Engineer: The target is the DUF2200 domain-containing protein from Candidatus Cryptobacteroides sp.
Target sequence: MAVNIFEMAFAKVYPCLIAKAERKGRTRDEVLLVTSWMTGYSPEQLEEMLLSDATYGQFLSGAPAMNPARLDVRGKVCGVQVETIEDPMMRDLRTLDKLVDELAKGWTIEKITGKRI
Starting binder: NRARERVIRRMERLARRYSSEEVDNTYLYFLSFVGSPESENLSEEDYERILEEFTEDLGIEDQ

Here is the predicted structure of the unmutated complex.
């Protein structure tokens, strides 16, 4: 029983990420900010997409300017080590998961989006 | 993997019990982690943490 997360609606998946951050005292705006940093979507574009029929796969593939610095994101989310993922779209999906996990763990925006070695 | 099966069954049971669009979407999201090849080497502790995150994200209790 495989779940194809790329075929799920962005409007159904993305609120899961927002909720994870909010339960740890972060804000919806902070989740939008790290997403914007990674993908080049503006917060306004993300809010519009939340009102659309876009799939999660369309969200990722349609990103106007994927930030090359996102490839410096490393570490585990739910036991999965992001930098080891071979499929580029799956790696981008789990990279966003990792950014939100870092928010939930109390990292500052500057640390999350800052220089990584 | 006993821990993997236990966590999937438990998440599924909770998703049926609380049956809502939010719970169903969260269940499928977490299932995408445990159903991927990357998860085959996860420890029992990793799987228990996944279940904890699932219940915390929804604000429900596993009782």
């Amino acid at each position: 029983m495989a779940v194809n997360i790329f075929e799920m609606a962005f409007a159904k998946v993305y609120p899961c990420l927002i909720a994870k951050a909010e339960r740890k005292g972060r804000t919806r705006d902070e989740v939008l900010l790290v997403t914007s940093w990674m993908t080049g979507y503006s917060p306004e574009q993300l809010e519009e997409m939340l009102l659309s029929d876009a799939t999660y796969g369309q969200f990722l593939s349609g990103a106007p300017a994927m930030n090359p610095a996102r490839l410096d994101v490393r570490g585990k989310v739910c036991g999965v080590q992001v930098e080891t993922i071979e499929d580029p779209m799956m790696r981008d999906l789990r990279t966003l998961d990792k950014l939100v996990d870092e928010l939930a763990k109390g990292w500052t925006i500057e640390k999350i989006t800052g220089k990584r070695i | 993997n006993r821990a993997r099966e236990r966590v999937i069954r438990r998440m599924e049971r909770l998703a049926r019990r609380y049956s809502s669009e939010e719970v169903d979407n969260t269940y499928l999201y977490f299932l995408s982690f445990v159903g991927s090849p990357e998860s085959e080497n996860l420890s029992e502790e990793d799987y228990e943490r996944i279940l904890e995150e699932f219940t915390e994200d929804l604000g429900i209790e596993d009782q």
The structures and the rankings here are all computed, and no affinity has been measured. The first step makes three changes to the starting binder: S32Y in the middle of helix 2, and E56D and L58D near the end of helix 3. How does the variant fare?

Analyst: It comes out far behind in the prediction, so the starting design stays the best so far. In that design, the binder's Ser32 sits against the target's Ile5 and hydrogen-bonds to its Arg94, Glu56 forms a salt bridge with Lys24, and the backbone of Leu58 hydrogen-bonds to Arg23. The model finds no reliable placement for the variant, so there are no new contacts to read. Tyrosine is much bulkier than serine, which may be hard to fit at a packed position, but the three changes can't be separated.

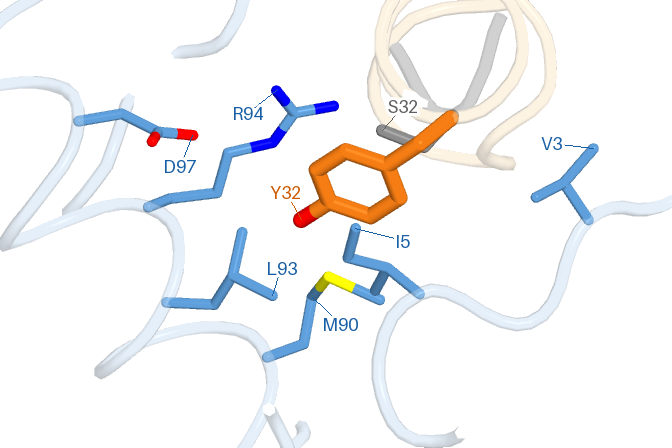
Close-up of S32Y, with the old side chain in gray, the new one in orange and target residues including Ile5, Arg94 and Asp97 in blue. These views use one predicted model apiece and draw its polar contacts as dashes; the discussion ignores those that don't recur across predictions.

Engineer: Now L28E in helix 2, with E53A and L58A in helix 3, again on the starting design. What happens?

Analyst: This variant also ranks far worse and is dropped. Before the changes, the binder's Leu28 rests on the target's Met8. Glu53 pairs with Lys20, though it also lies near Asp101, which carries the same charge, and Leu58 makes its backbone hydrogen bond to Arg23. Once more the model gives no trustworthy pose. L28E puts a charge where a greasy side chain met a greasy partner, and E53A removes an acid facing a lysine. Either could hurt, and this step can't say which does.

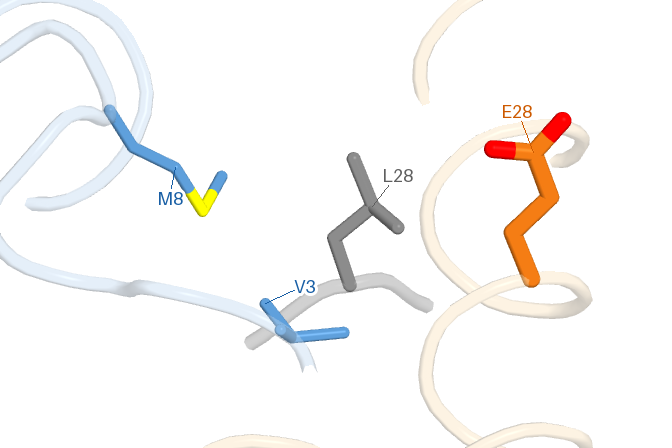
Close-up of L28E, laid onto the earlier design's pose, with the target's Val3 and Met8.

Engineer: The next step combines E22L and Y29I, both in helix 2, with E53D in helix 3. Does losing a tyrosine matter?

Analyst: The variant ranks better, and all three changes are carried forward. Glu22 had only a slight contact with the target's Arg23, whereas Leu22 settles against Cys16 and Ala19. Tyr29 packed on Ile5, Val13, Leu17 and Asp97, with a hydrogen bond to Asp97. Ile29 gives up that bond and keeps Ile5 and Val13, adding Met8 and Cys16. Asp53 no longer holds a steady contact, but the binder's Asp57 now pairs with Lys20 and its Asp46 with Lys76. More greasy contact on a greasy patch is a plausible reason, though the credit belongs to the set.

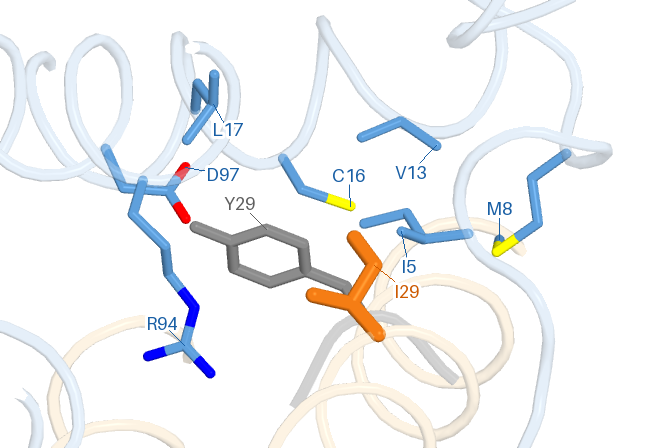
Close-up of Y29I with target residues including Ile5, Met8, Val13, Cys16 and Asp97.

Engineer: On this new best design, L58R is tried alone at the end of helix 3. How does it do?

Analyst: Predicted affinity is lower, so Leu58 stays. In the best design so far it only grazes the target's Arg23. Arg58 reaches Lys20 and lies against it, positive beside positive, and the salt bridge between the binder's Glu56 and the target's Lys24 disappears. Repulsion between like charges is the likely reason.

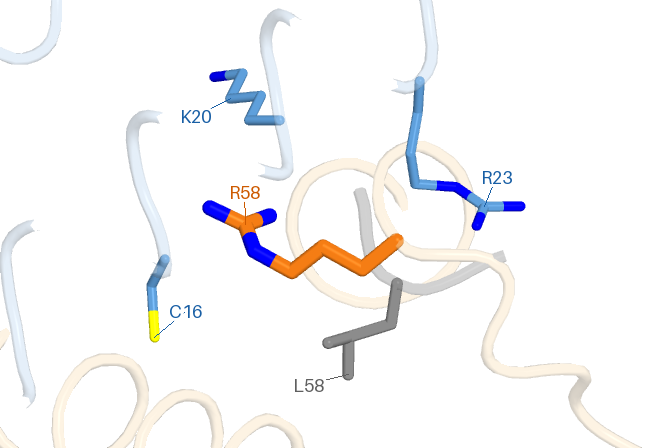
Close-up of L58R with the target's Cys16, Lys20 and Arg23.

Engineer: Next is F33Y, late in helix 2, which adds a single hydroxyl. Does that help?

Analyst: It ranks about level, and the change is not kept. Phe33 packs on the target's Ile5, Cys78, Leu93, Arg94 and Asp97. Tyr33 keeps all of these except Ile5 and gains a hydrogen bond to Asp97. Elsewhere, the binder's Ser36 loses its hydrogen bond to Arg94 and Leu42 loses its contact with Gly79. The gain and the losses may roughly cancel.

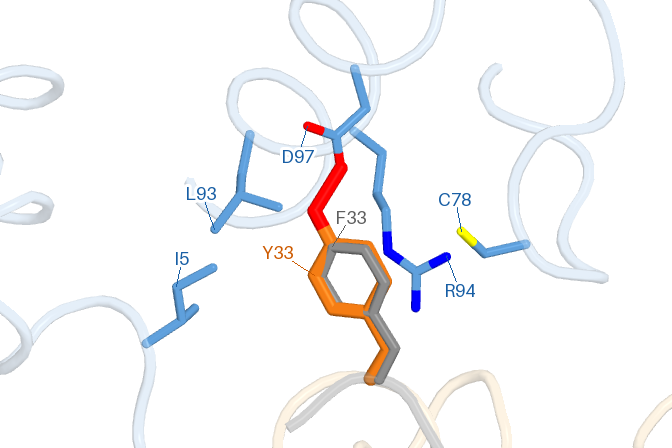
Close-up of F33Y with the target's Ile5, Cys78, Leu93, Arg94 and Asp97.

Engineer: Two tyrosines come next: L42Y in the loop before helix 3, and D57Y near that helix's end. What do they do?

Analyst: Together they are expected to make a weaker binder, and the best design so far stands. Leu42 packs on the target's Gly79, while Tyr42 has only faint contact with Cys78, Gly79 and Val80. Asp57 has a salt bridge with Lys20 and a backbone hydrogen bond to Arg23. Tyr57 loses both and packs on Cys16 and Lys20 instead. Losing an acid beside a lysine probably costs something, but L42Y may contribute too.

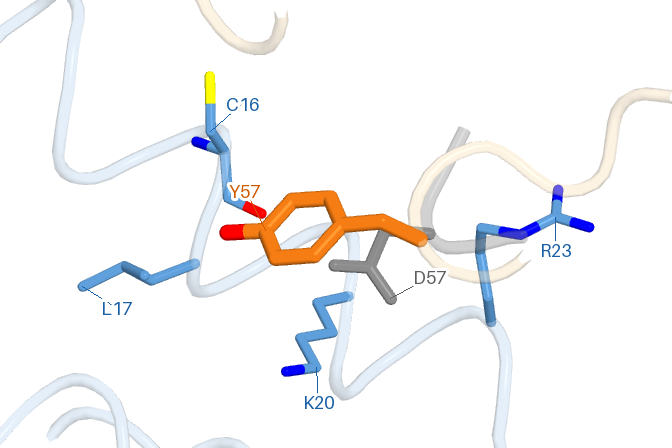
Close-up of D57Y with the target's Cys16, Leu17, Lys20 and Arg23.

Engineer: What if the two neighboring acids trade lengths, E56D with D57E?

Analyst: The swap comes out behind, and it is not adopted. Asp56 keeps the salt bridge with the target's Lys24 and the backbone hydrogen bond to Arg23, losing only some packing on Lys24. Glu57 keeps every contact Asp57 had, including the salt bridge with Lys20. The charges are unchanged and the contacts nearly so, which leaves the drop unexplained.

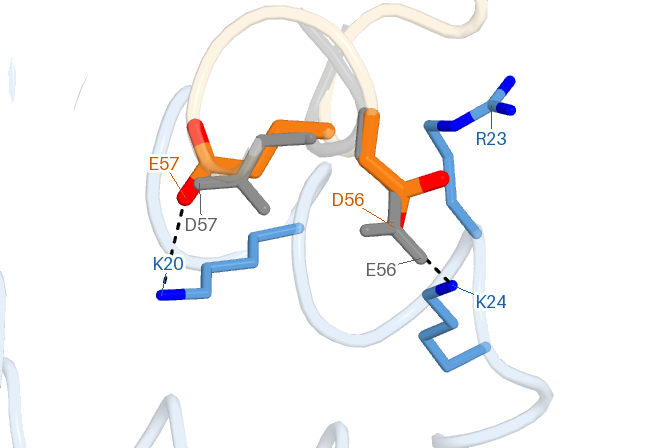
Close-up of D57E and E56D with the target's Lys20, Arg23 and Lys24.

Engineer: Back in helix 2, L22W and F33L are made together. One side chain grows and the other shrinks. Where does that land?

Analyst: There is no real difference in rank, so neither change is taken up. Trp22 keeps Leu22's contacts with the target's Cys16 and Ala19 and adds Pro15. Leu33 holds on to Ile5 and Arg94 but leaves Cys78, Leu93 and Asp97. Around them, the binder's Glu21 and Glu38 gain salt bridges with Lys12 and Arg94, while Ile29 loses Ile5 and Phe54 loses Cys78. With contacts moving both ways, a level result is unsurprising.

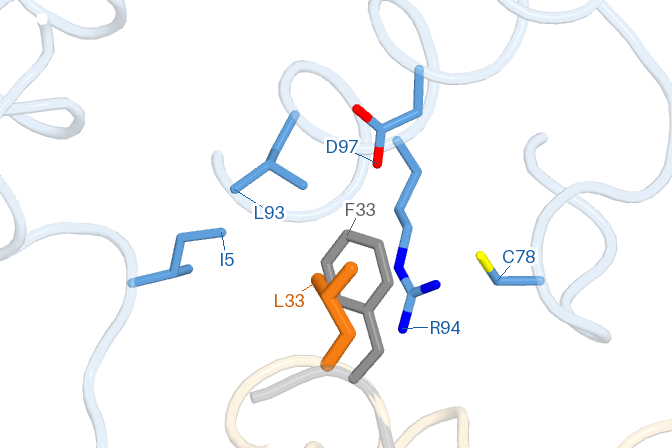
Close-up of F33L with the target's Ile5, Cys78, Leu93, Arg94 and Asp97.

Engineer: S39M puts a long, greasy side chain in the loop after helix 2. Does it find a partner?

Analyst: Hardly, and the variant ranks worse, so Ser39 stays. Ser39 has slight contact with the target's Val80 and Arg94, and Met39 has equally slight contact with Cys78 and Val80. Meanwhile the binder's Phe33 loses Asp97, Ser36 loses its hydrogen bond to Arg94, and Glu38 loses Ile85. The larger side chain may disturb its neighbors without earning contact of its own.

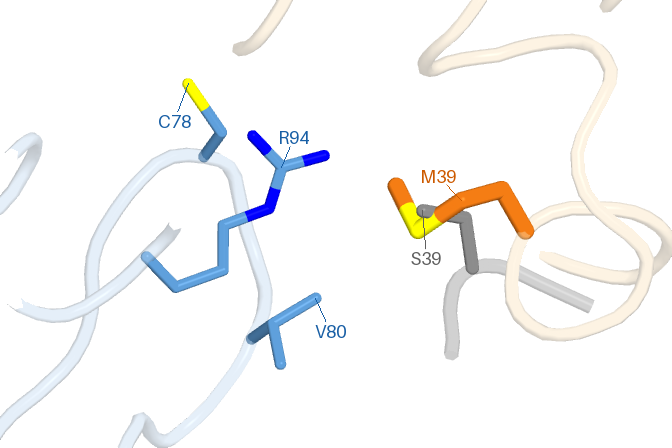
Close-up of S39M with the target's Cys78, Val80 and Arg94.

Engineer: Position 33 again, this time cut right back with F33A. What does the prediction say?

Analyst: It comes out ahead, and Ala33 joins the best design so far. The contacts would not suggest this. Phe33 touches the target's Ile5, Cys78, Leu93, Arg94 and Asp97, and Ala33 keeps only Cys78. The hydrogen bond from the binder's Ser36 to Arg94 and the contact of Glu38 with Ile85 also go. The one gain is a salt bridge between the binder's Glu21 and the target's Lys12. Perhaps the bulky ring was never well accommodated, but the contacts don't show that.

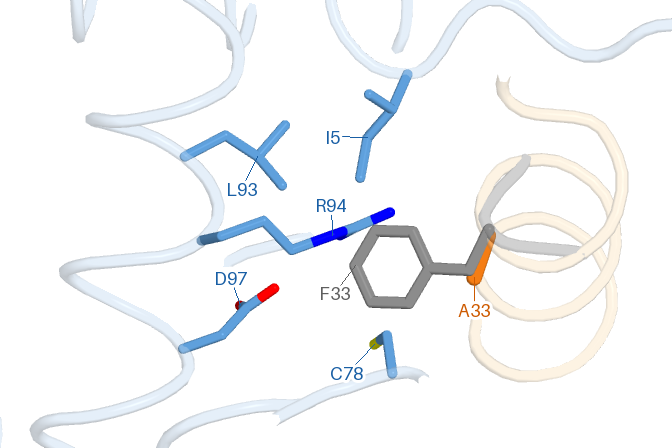
Close-up of F33A with the target's Ile5, Cys78, Leu93, Arg94 and Asp97.

Engineer: Three changes now go onto that design: S32R in helix 2, E38L in the following loop, and G59A just past helix 3. How do they rank?

Analyst: Far worse, and all three are discarded. In the best design so far, Ser32 packs on the target's Val3, Glu38 on Val80, and Gly59 has slight contact with Arg23. The variant has no dependable pose, so its contacts can't be compared. S32R brings a positive charge to a region that holds the target's Arg94, and E38L removes a negative one, so charge may be part of the trouble. The step doesn't isolate a cause.

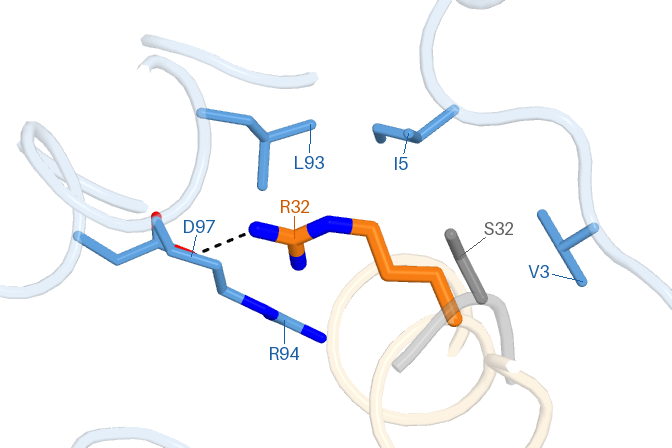
Close-up of S32R with target residues including Val3, Ile5, Arg94 and Asp97.

Engineer: L28E returns, this time alone. What does it do by itself?

Analyst: By itself it ranks worse, so Leu28 remains. Both Leu28 and Glu28 lie against the target's Val3 and Met8. The binder's Asn25 gains a hydrogen bond to the backbone of Lys12, and Phe30 gains Cys78, but the salt bridge from Glu21 to Lys12 is lost. The likely problem is a charged group pressed against two greasy side chains that can't pair with it.

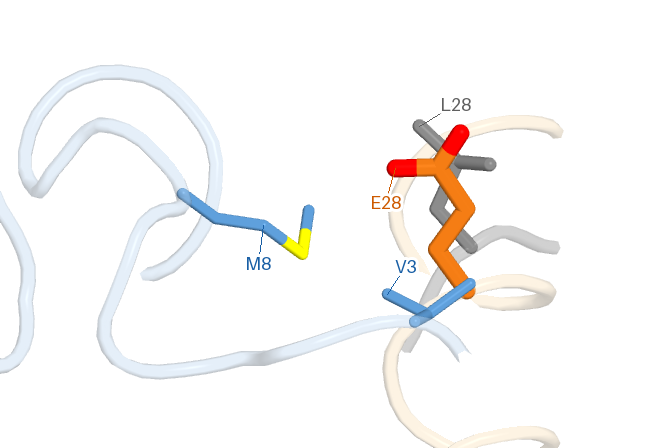
Close-up of L28E with the target's Val3 and Met8.

Engineer: S36Q lengthens a polar side chain where helix 2 gives way to the loop. Is the extra reach useful?

Analyst: The variant is expected to be a stronger binder, and Gln36 is carried forward. Ser36 has only slight contact with the target's Arg94, while Gln36 hydrogen-bonds to it and packs on Met90. The binder's Ser32 also regains its hydrogen bond to Arg94 and its contact with Ile5. Ala33 loses Cys78 and Glu38 loses Val80. A longer polar side chain that can reach the arginine is a reasonable explanation.

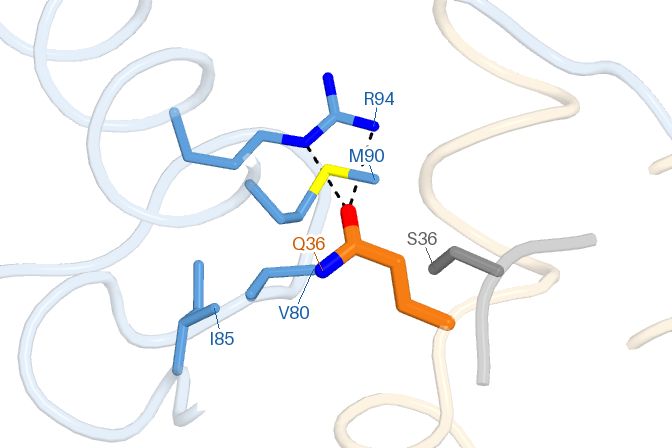
Close-up of S36Q with the target's Val80, Ile85, Met90 and Arg94.

Engineer: And L22W without a partner, on this design?

Analyst: It falls far behind in the prediction, and Leu22 is retained. Leu22 packs on the target's Cys16 and Ala19, and Trp22 keeps only Cys16. The large ring may simply fit poorly here. With F33L, on an earlier design, tryptophan kept both contacts and ranked level, so its effect seems to depend on the surroundings.

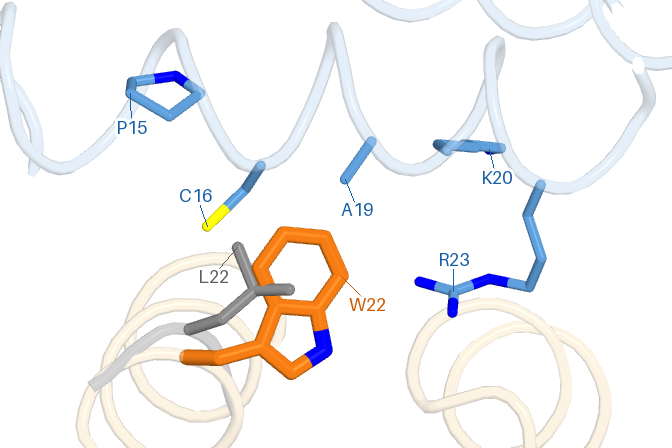
Close-up of L22W with target residues including Pro15, Cys16, Ala19 and Arg23.

Engineer: I50A trims a greasy side chain in helix 3. Can the interface spare it?

Analyst: Apparently not, since predicted affinity is lower and Ile50 stays. Ile50 packs on the target's Cys78 and Gly79, which Ala50 only grazes. The binder's Gln36 loses its hydrogen bond to Arg94, and Glu38 loses both Ile85 and a hydrogen bond to the backbone of Glu86. The smaller side chain probably leaves this patch poorly filled.

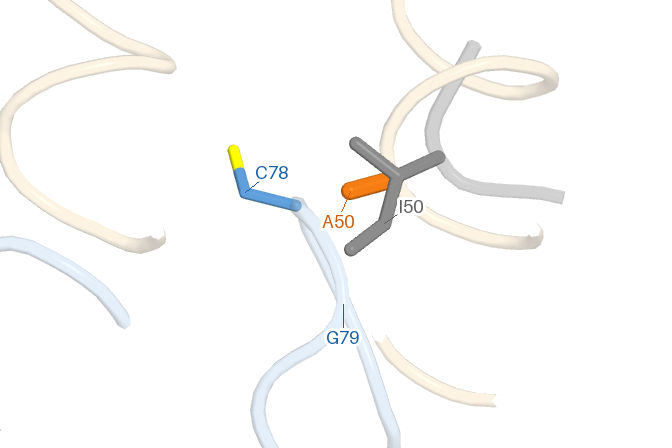
Close-up of I50A with the target's Cys78 and Gly79.

Engineer: What about E56D alone, shortening the acid that faces Lys24?

Analyst: The ranking hardly moves, and the change is not adopted. Glu56 packs on the target's Lys24 and forms a salt bridge with it. Asp56 gives up the packing but keeps the salt bridge, so the main attraction survives, which fits a level result.

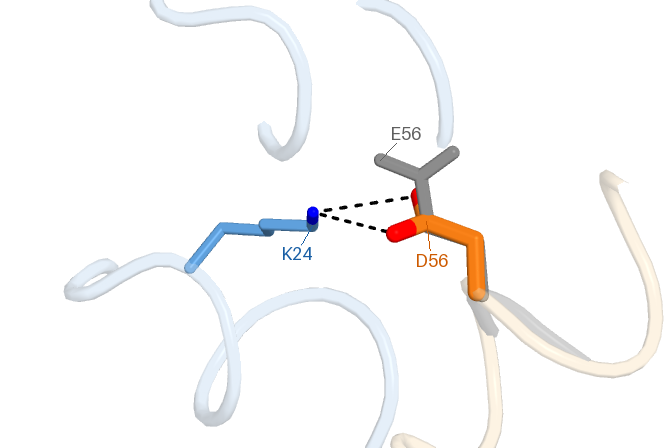
Close-up of E56D with the target's Lys24.

Engineer: The same E56D is now paired with G35Q, near the end of helix 2. Does the pair behave differently?

Analyst: Yes, the pair ranks better, and both changes are carried forward. Gly35 has no steady contact with the target, while the side chain of Gln35 hydrogen-bonds to the backbone of Met1 and Val3. Asp56 again keeps its salt bridge with Lys24. Because E56D alone ranks level on the same design, the gain most likely comes from G35Q, whose new hydrogen bonds offer a plausible reason.

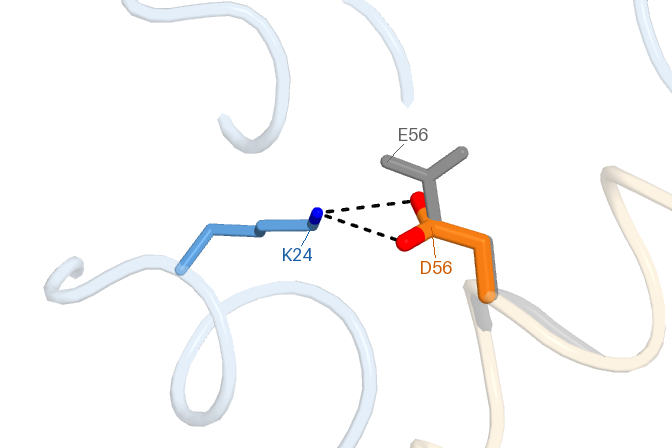
Close-up of E56D, made together with G35Q, with the target's Lys24.

Engineer: Which design is the best overall, and how does it compare with the start?

Analyst: It is the one from that step, and it ranks far better than the starting design. It carries E22L, Y29I, F33A, G35Q, S36Q, E53D and E56D.
Final binder: NRARERVIRRMERLARRYSSELVDNTYLIFLSAVQQPESENLSEEDYERILEDFTDDLGIEDQ

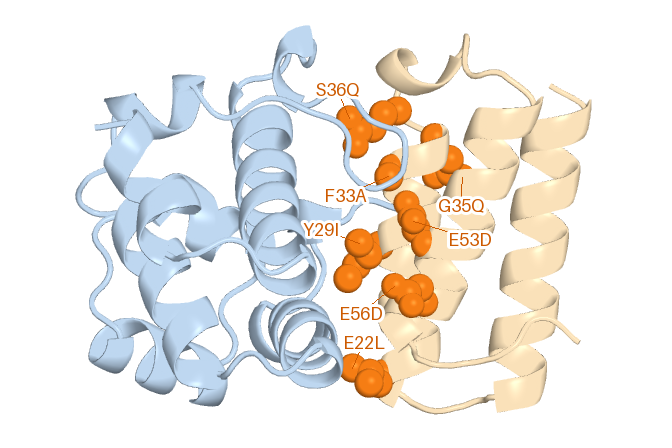
The whole final complex, with the target in pale blue, the binder in pale orange and the side chains that differ from the start as orange spheres.

Engineer: So what does this target want from a binder?

Analyst: The predictions favor medium-sized greasy side chains in helix 2: Leu22 on the target's Cys16 and Ala19, Leu28 on Val3 and Met8, and Ile29 on Ile5, Val13 and Cys16. In helix 3, Ile50 does the same job on Cys78 and Gly79. A charge at 28 or a cut to alanine at 50 ranks worse, and tryptophan at 22 is risky.

Around that core, the target's lysines suit acids: Glu21 for Lys12, Asp46 for Lys76, Asp56 for Lys24 and Asp57 for Lys20. Either acid seems to serve at 56. At 57, tyrosine and glutamate both rank worse, though each was tested with another change. Arginine at 58 is best avoided so close to Lys20.

At the end of helix 2, long polar side chains are favored: Gln36 for Arg94 and, most likely, Gln35 for the backbone of Met1 and Val3. Position 33 does best with alanine, for reasons the contacts leave open. Ser32 looks worth keeping, since both steps that replace it with something large fall far behind, though never with that change alone. Methionine at 39 gains nothing.